Student: How does a binder grip a surface where acidic and basic side chains lie among hydrophobic patches and exposed backbone? The target is a non-heme iron oxygenase ferredoxin subunit from Bdellovibrionota, and the binder is a nanobody, numbered sequentially along its chain.

Target: MEYKVARVDQVEPGSCLAVNAGDFELVLFCHADGSYSALEDCCSHADVQLSLGTFENGEIECVAHGARFDARTGKALCMPAVKAVASYQVKIVDQDIFIVLPN

Starting nanobody: DVQLVESGGGLVQPGGSLRLSCAYSGSTSGIFSFDWYRQAPGKERELVAGIIYVAALNADSTNYADSVKGRFTISRDSAKNTVYLQMNSLKPEDTAVYYCNADKRLRGRRYDYWGQGTQVTVSS

Backbone model:
Amino acid sequence: MEYKVARVDQVEPGSCLAVNAGDFELVLFCHADGSYSALEDCCSHADVQLSLGTFENGEIECVAHGARFDARTGKALCMPAVKAVASYQVKIVDQDIFIVLPN
Amino acid sequence: DVQLVESGGGLVQPGGSLRLSCAYSGSTSGIFSFDWYRQAPGKERELVAGIIYVAALNADSTNYADSVKGRFTISRDSAKNTVYLQMNSLKPEDTAVYYCNADKRLRGRRYDYWGQGTQVTVSS
């Protein structure tokens, strides 16, 4: 299923935005090159929103324990004891940003 | 519910190999990642290897603890509903109970499930 979560003017390059797609709480990233990605908005190590962290150089750093994740893939980039986080496909149609969820 | 059953553990000499299997069944729709953990006596359970579906790549991505990188390989066979951990060049310090863990998403909430564990003993 596809959900409209934002417009392109609601998130600037280098920024991220907490969004909802149905029951899913997600974080939408707009990368420096203008491309988009989306992850679950929950750090796998702690029950805190990733969107509250620091987004730099394609990486999101969790505020609770400093875990870093690749903002495109959700892969854990620091300590190997941290699980990856789920990622979701982003589609752009005109000025609208959609996230694709499994059925 | 999701059920996970590990198998393939046993006694092996240093330098040997074992392949662990994790068969998953039940309400498996929505599972998006699997991990292998291990716990040695007197130690905390630690992540060994993980496999997760990455939507942007339309493919699985894997990660490994530094202590096993280059020696262990995680893989998934969705036709057989089984995740594997191939363990090569085993060392005495790899001795532990190995657990399979799966993450499932249902209605926006994350749930995880654990198997019973399988013992791996590496000794001369």

Tutor: It has to match charges locally while fitting the shape between them. The target presents Asp23, Glu25 and Glu40 around Phe24, the basic Arg72, Lys75 and Lys83, and a loop running on through Ala84 to Gln89. Every structure here, and every gain, loss or tie, is a computed estimate with no measurement behind it. Each candidate is compared with the reference, the best design so far.

Student: Take G108L/R110W, in the binder's CDR3. Gly108 grazes the target's Asp23 and Phe24, while Arg110 forms a salt bridge with Glu40 but lies near the like-charged Lys83.

Tutor: Predicted affinity falls, and no reliable pose emerges. Losing the bridge may cost more than relieving the repulsion gains, though either bulky replacement could also crowd the site.

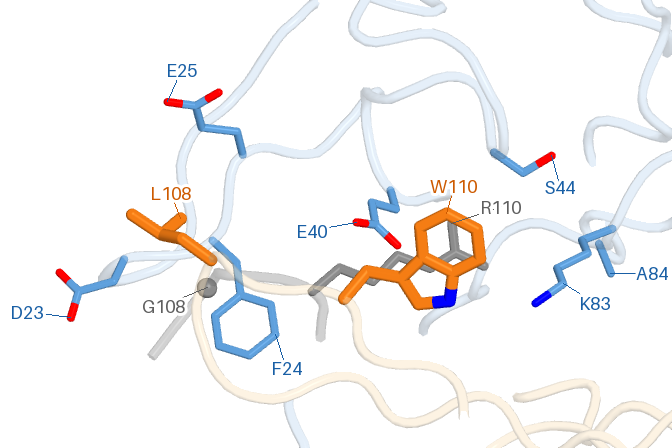
G108L/R110W near the target's Phe24, Glu40 and Lys83, with old side chains gray, new ones orange and target residues blue. The close-ups each come from a single predicted structure, whose polar contacts are dashed; the text goes by what most predictions agree on, which may be fewer bonds.

Student: What about R105Y/R110K? The binder's Arg105 lies against Phe24, bridges to Glu40 and hydrogen-bonds to Tyr88, and Arg110 shares Glu40.

Tutor: This candidate is predicted to bind more weakly, with its placement uncertain. Lysine keeps the charge but lacks arginine's reach and flat hydrogen-bonding tip, so Glu40 may be left poorly paired.

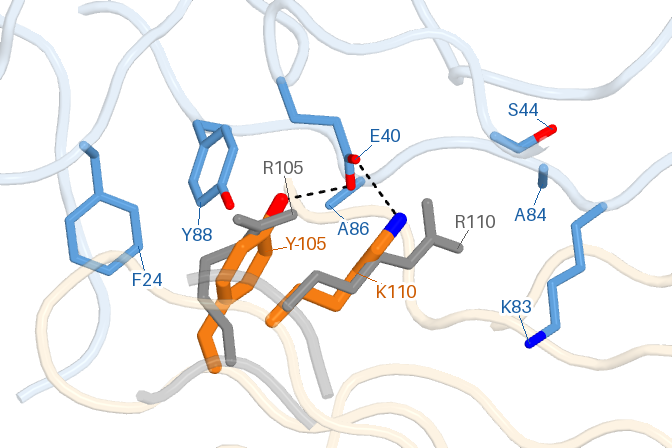
R105Y/R110K beside the target's Phe24, Glu40 and Tyr88.

Student: In CDR2, Ile52 rests on the target's Ala84, and Val54 on Thr73. How does I52D/V54Y fare?

Tutor: Predicted affinity drops, and the complex is too uncertain to read. Aspartate against a methyl group would plausibly lose water without gaining a partner, but the tyrosine may contribute too.

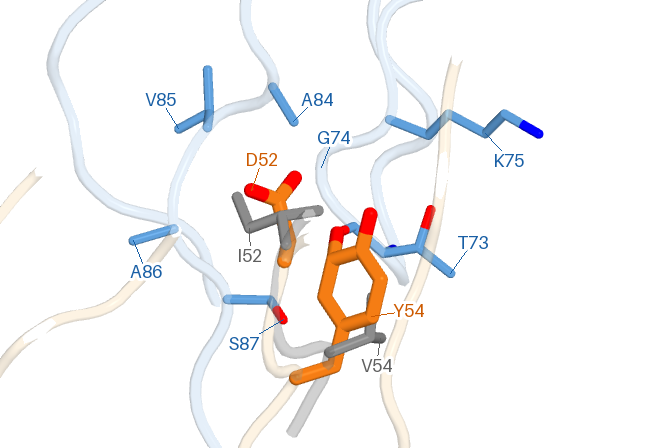
I52D/V54Y near the target's Thr73 and Ala84.

Student: D103E/R110A alters the binder's salt bridges to Lys83 and Glu40, respectively.

Tutor: Weaker binding is predicted, without a dependable pose. Alanine cannot pair with Glu40, and the longer glutamate might misplace the charge facing Lys83.

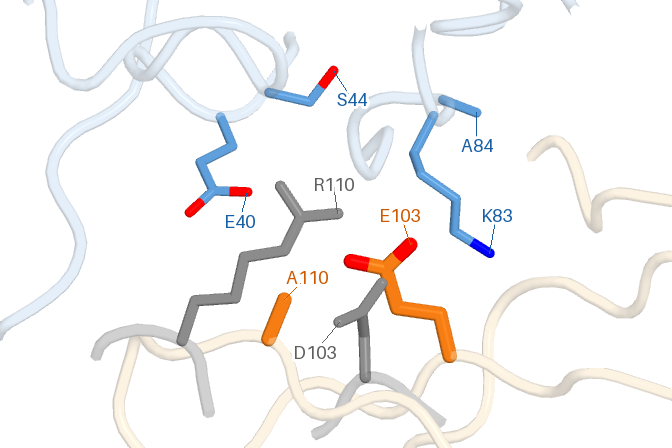
D103E/R110A with the target's Glu40 and Lys83.

Student: And V54N/D112Y? Val54 meets the target's Thr73, while Asp112 in CDR3 only skims Lys83.

Tutor: Predicted affinity declines. The model cannot settle on a placement, but giving up a nonpolar contact and an acid near a lysine could both hurt.

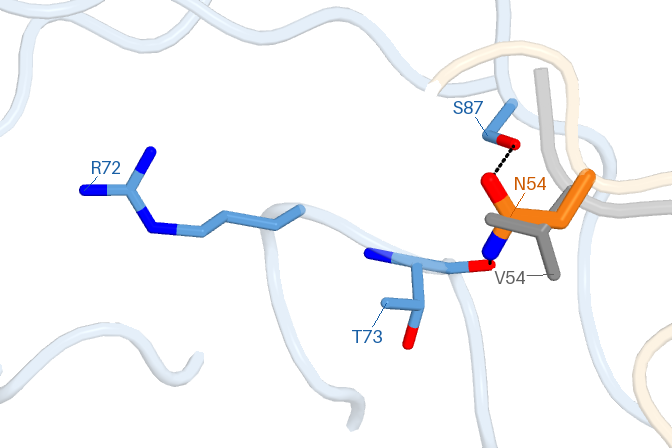
V54N near the target's Arg72, Thr73 and Ser87.

Student: D35S/Y53D changes marginal contacts: Asp35 in CDR1 with the target's Lys83, and Tyr53 in CDR2 with Ser87.

Tutor: It is predicted to bind more weakly, and its position is unresolved. Such faint contacts do little to explain the loss.

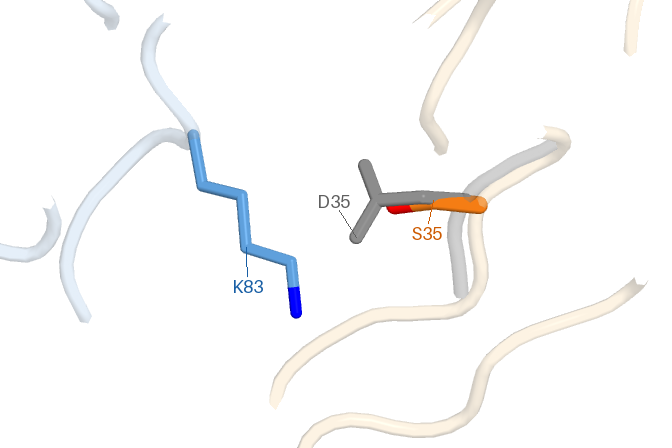
D35S by the target's Lys83, with the variant overlaid on the reference pose.

Student: V54T/R107I replaces the valine against the target's Thr73 and a CDR3 arginine that brushes Asp23.

Tutor: Predicted affinity goes down, with no trustworthy structure. Threonine keeps valine's shape while adding polarity, and isoleucine removes a positive charge near an acidic patch. Either might matter.

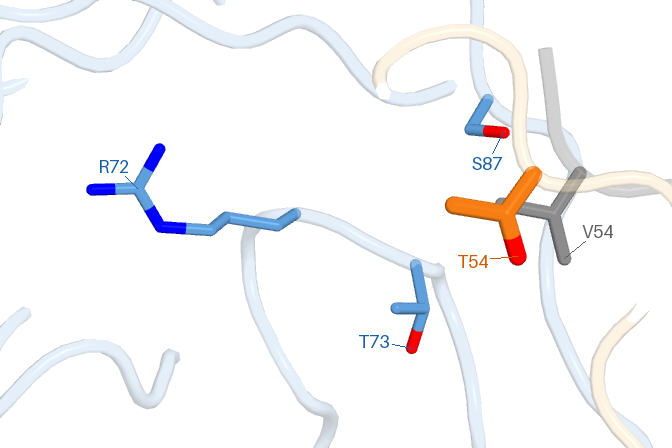
V54T beside the target's Arg72, Thr73 and Ser87.

Student: What of Y53R/R107W, where the old residues hardly reach the target's Ser87 and Asp23?

Tutor: The prediction is weaker binding and an uncertain pose. The contacts leave the cause open.

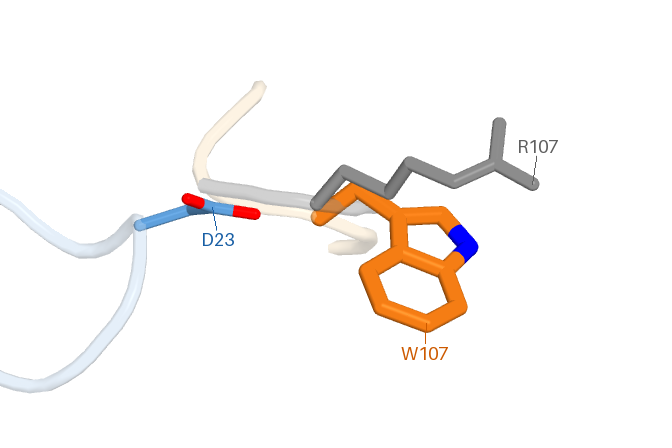
R107W next to the target's Asp23.

Student: Consider R105Y/G108S. Arg105 engages the target's Phe24, Glu40 and Tyr88, and Gly108 sits at the edge of Asp23 and Phe24.

Tutor: Predicted affinity rises sharply, and this becomes the reference. Tyr105 lies against Phe24, Glu40 and Tyr88 and hydrogen-bonds to the backbone of Glu25, a residue Ser108 also touches. Elsewhere, the binder's Phe32 gains contact with Ala84, Ala55 sits closer against Ser87 and Ser61 bonds to Lys75, while Tyr37 leaves Lys83.

The ring probably suits this aromatic patch while Arg110 still pairs with Glu40. R105Y also appeared in a weaker-predicted candidate alongside R110K, so its company matters, and neither substitution here earns sole credit.

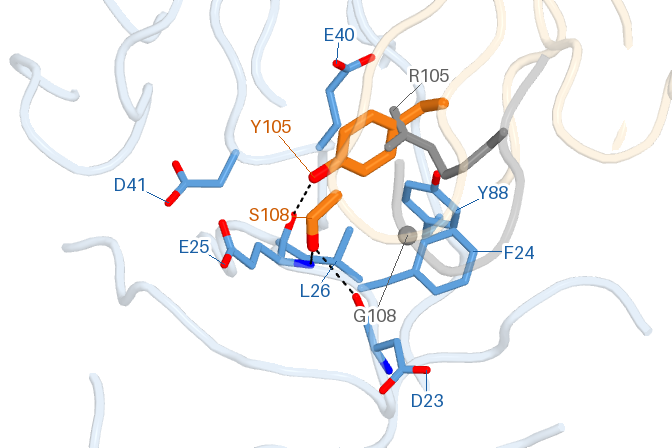
R105Y/G108S among the target's Phe24, Glu25, Glu40 and Tyr88.

Student: From that reference, what does Y53W/V54I do? Tyr53 grazes the target's Ser87, and Val54 leans on Thr73.

Tutor: Predicted affinity is essentially unchanged, so the reference stays. Trp53 remains peripheral and Ile54 keeps the Thr73 contact, suggesting that the extra bulk finds nothing useful to fill.

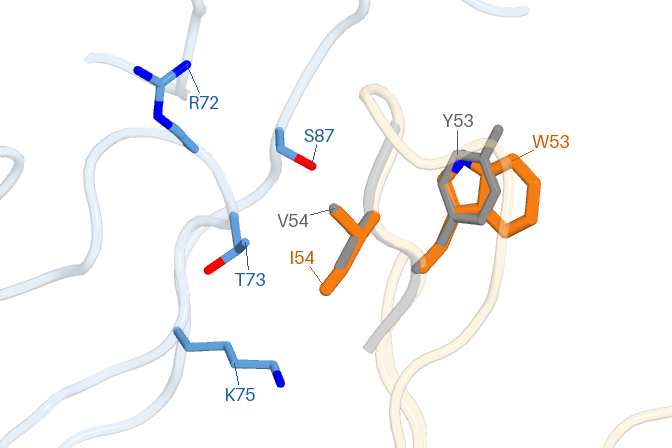
Y53W/V54I near the target's Thr73 and Ser87.

Student: Now S108D/R110T. Ser108 touches the target's Glu25. Arg110 bridges to Glu40, contacts Ser44 and hydrogen-bonds to the Ala84 backbone.

Tutor: Predicted affinity falls steeply, and the pose becomes unreliable. Aspartate would put a negative charge beside Glu25, and threonine is probably too short for arginine's contacts, besides being neutral.

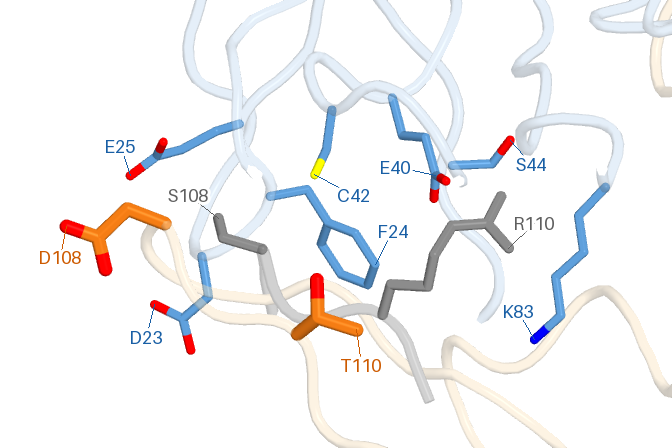
S108D/R110T near the target's Glu25, Glu40 and Ser44.

Student: Y105F/R110L removes the hydroxyl from the ring by the target's Phe24 and Glu25, and replaces the arginine paired with Glu40.

Tutor: It is predicted to bind far more weakly, with no clear placement. Neither new side chain can hydrogen-bond, so polar target groups may go unsatisfied. The hydroxyl's own worth cannot be separated out.

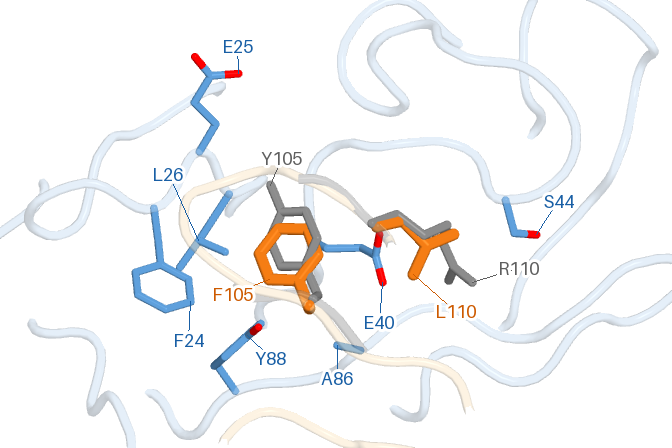
Y105F/R110L by the target's Phe24, Glu25 and Glu40, overlaid on the reference pose.

Student: And F32V/R110L? Phe32 in CDR1 covers the target's Ala84, Val85 and Ala86, and Arg110 holds Glu40.

Tutor: A large fall in affinity is predicted, and the docking is uncertain. Valine would cover less of that loop, although the accompanying loss of the salt bridge might suffice.

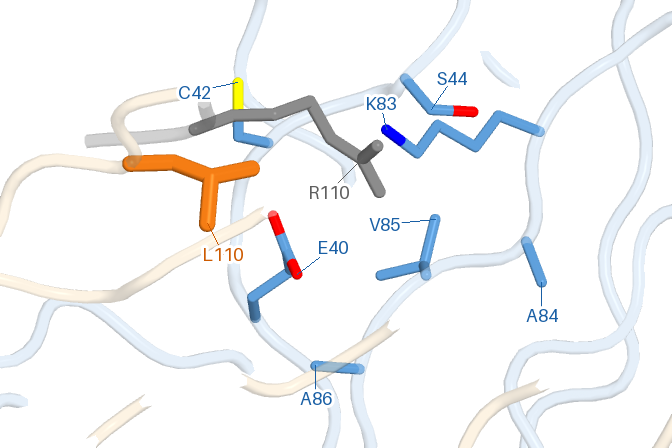
R110L among the target's Glu40, Ser44 and Ala84.

Student: S108Q/R110V changes the serine at the target's Glu25 and the arginine spanning Glu40, Ser44 and Ala84.

Tutor: Predicted affinity is much lower, with no credible pose. Glutamine avoids adding an acid beside Glu25, so the missing arginine is the common suspect, though glutamine's size could also interfere.

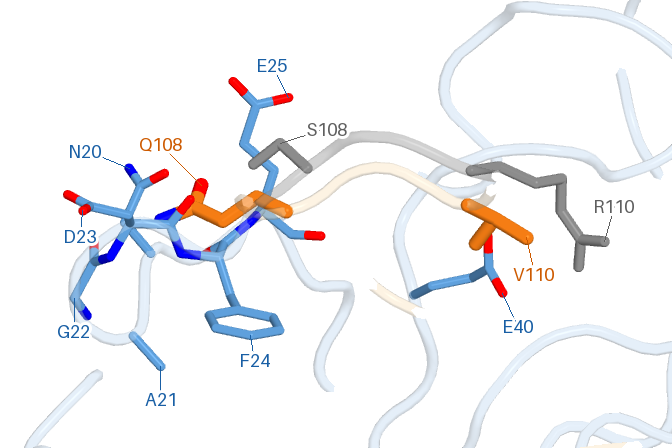
S108Q/R110V near the target's Asp23, Glu25 and Glu40, overlaid on the reference pose.

Student: What about D35E/L106E? Asp35 has no steady target contact in this reference, and Leu106 in CDR3 rests against Phe24.

Tutor: This candidate is predicted to bind more tightly and becomes the reference. Glu35 forms a salt bridge with Lys83, while Glu106 only brushes Phe24. Arg110 nestles closer to Glu40 and Cys42, and Tyr105 loses its Tyr88 contact. Glutamate's extra methylene plausibly brings the charge within reach of the lysine, though the substitutions are not tested apart.

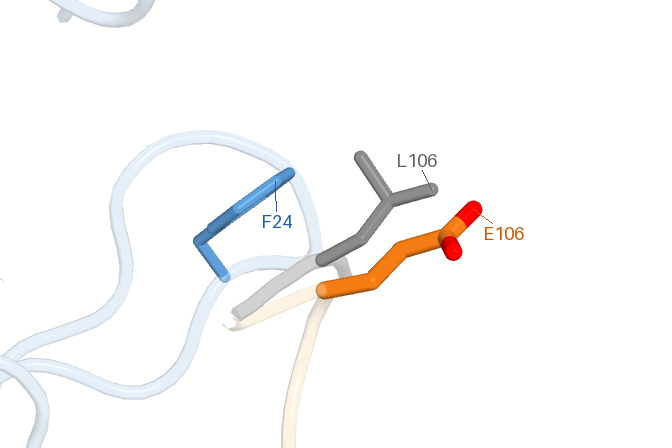
L106E beside the target's Phe24.

Student: How does I52E/Y53S compare? Ile52 sits on the target's Ala84, with Tyr53 just reaching Ser87.

Tutor: Predicted affinity drops a long way. Glu52 still meets Ala84 and Ser53 stays marginal, but the binder's Glu35 bridge to Lys83 becomes a simple contact, Phe32 leaves Ala84 and Ala55 loosens against Ser87. Ser108 gains backbone hydrogen bonds at Asp23 and Glu25, apparently without compensating. As with aspartate, an acid at position 52 may suit its nonpolar neighbour poorly.

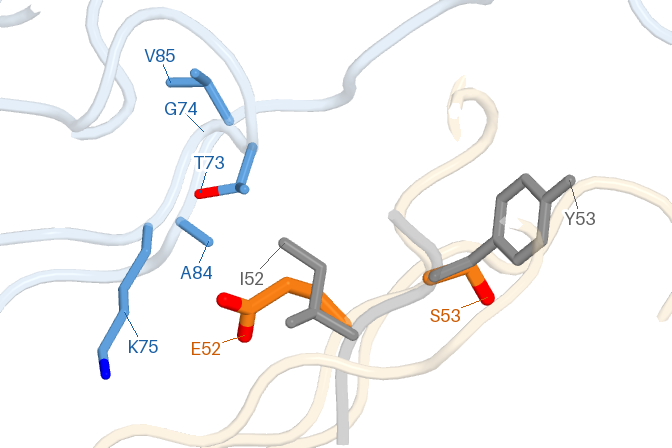
I52E/Y53S near the target's Thr73, Lys75 and Ala84.

Student: Take I52W/L57D, both in CDR2. Ile52 contacts the target's Ala84, and Leu57 has no consistent partner.

Tutor: Predicted affinity rises, making this the reference. Trp52 keeps Ala84, extends to Lys75 and hydrogen-bonds to the Thr73 backbone, while Asp57 forms a salt bridge with Arg72. An indole offers both a broad face and an NH donor, which seems to suit this spot. Those gains together appear to outweigh losing Ser61's bond to Lys75 and Glu35's bridge, although Glu35 still touches Lys83.

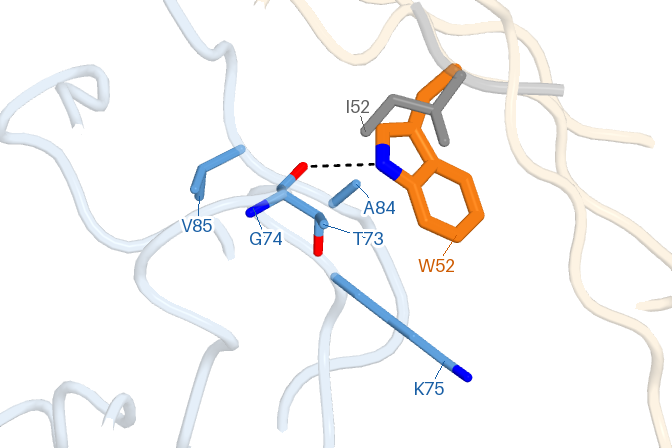
I52W among the target's Thr73, Lys75 and Ala84.

Student: And Y53F/R110Y? Tyr53 skims the target's Ser87, while Arg110 engages Glu40, Cys42, Ser44 and the Ala84 backbone.

Tutor: Much weaker binding is predicted. Phe53 stays peripheral, and Tyr110 touches Ser44 and hydrogen-bonds to Lys83 but abandons Glu40. The binder's Tyr105 shifts from Phe24 toward Cys42 and Ala86, and Ser108 bonds to the Glu25 backbone. The Asp57 bridge to Arg72 and the Glu35 contact with Lys83 disappear. This suggests that Arg110 helps position the whole interface.

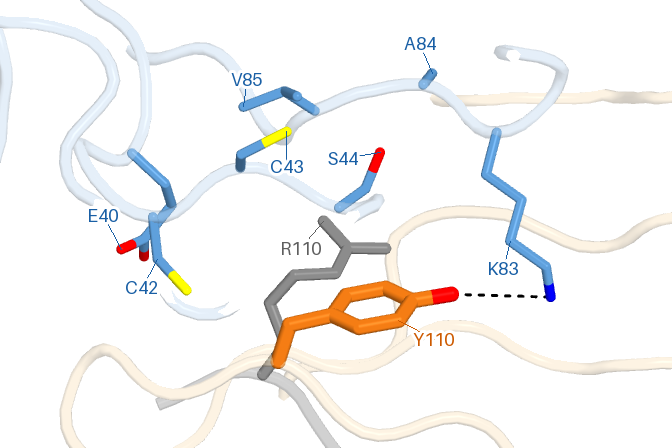
R110Y near the target's Glu40, Ser44 and Lys83.

Student: D57R/D103Y replaces the acids paired with the target's Arg72 and Lys83, respectively.

Tutor: Predicted affinity falls heavily, and no convincing pose remains. Arg57 would face another arginine, and Tyr103 cannot balance the lysine's charge, so both are plausible causes.

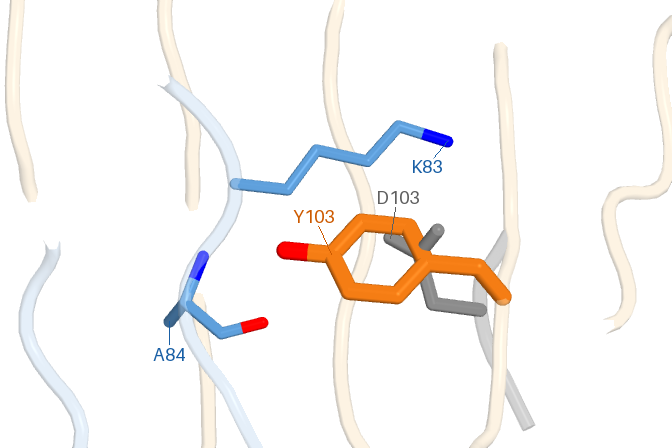
D103Y by the target's Lys83 and Ala84, overlaid on the reference pose.

Student: Which design comes out best overall?

Tutor: The one carrying D35E/I52W/L57D/R105Y/L106E/G108S. It is predicted to bind far more tightly than the start, and its interface is modelled with confidence.

Final nanobody: DVQLVESGGGLVQPGGSLRLSCAYSGSTSGIFSFEWYRQAPGKERELVAGIWYVAADNADSTNYADSVKGRFTISRDSAKNTVYLQMNSLKPEDTAVYYCNADKYERSRRYDYWGQGTQVTVSS

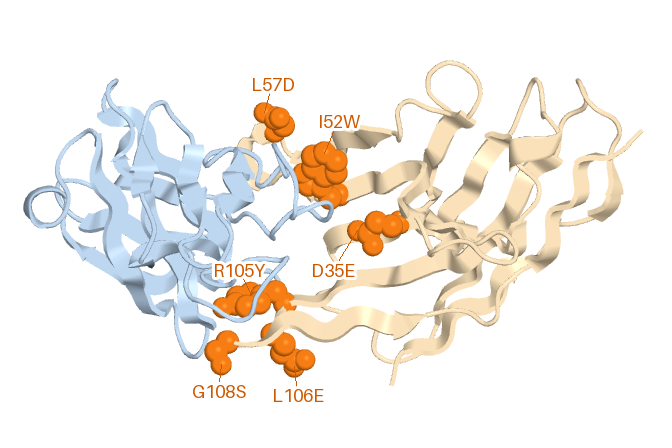
The final complex, with the target pale blue, the binder pale orange and side chains that differ from the start as orange spheres.

Student: So what does this target want from a binder?

Tutor: The predictions favor arginine at binder position 110, pairing with the target's Glu40 and bonding to the Ala84 backbone. Every candidate replacing it fares worse, even with lysine, though each carries another substitution too. They also favor acids facing the target's bases: Asp103 and Asp112 bridge to Lys83, with Glu35, Asn101 and Tyr37 alongside, and Asp57 pairs with Arg72.

Aromatic side chains supply much of the fit. The binder's Tyr105 covers Phe24 and bonds to the Glu25 backbone, Trp52 spans Thr73, Lys75 and Ala84, and Phe32 lies along Ala84 to Ala86. Around them, valine or isoleucine at position 54 meets Thr73, Ala55 bonds through its backbone to Ser87, and Arg107 and the small Ser108 line Asp23 and Glu25.

With the caution that all substitutions come in pairs, the predictions argue against acids at binder positions 52 and 108, a positive charge facing Arg72, and stripping away the charged partners of Glu40 or Lys83.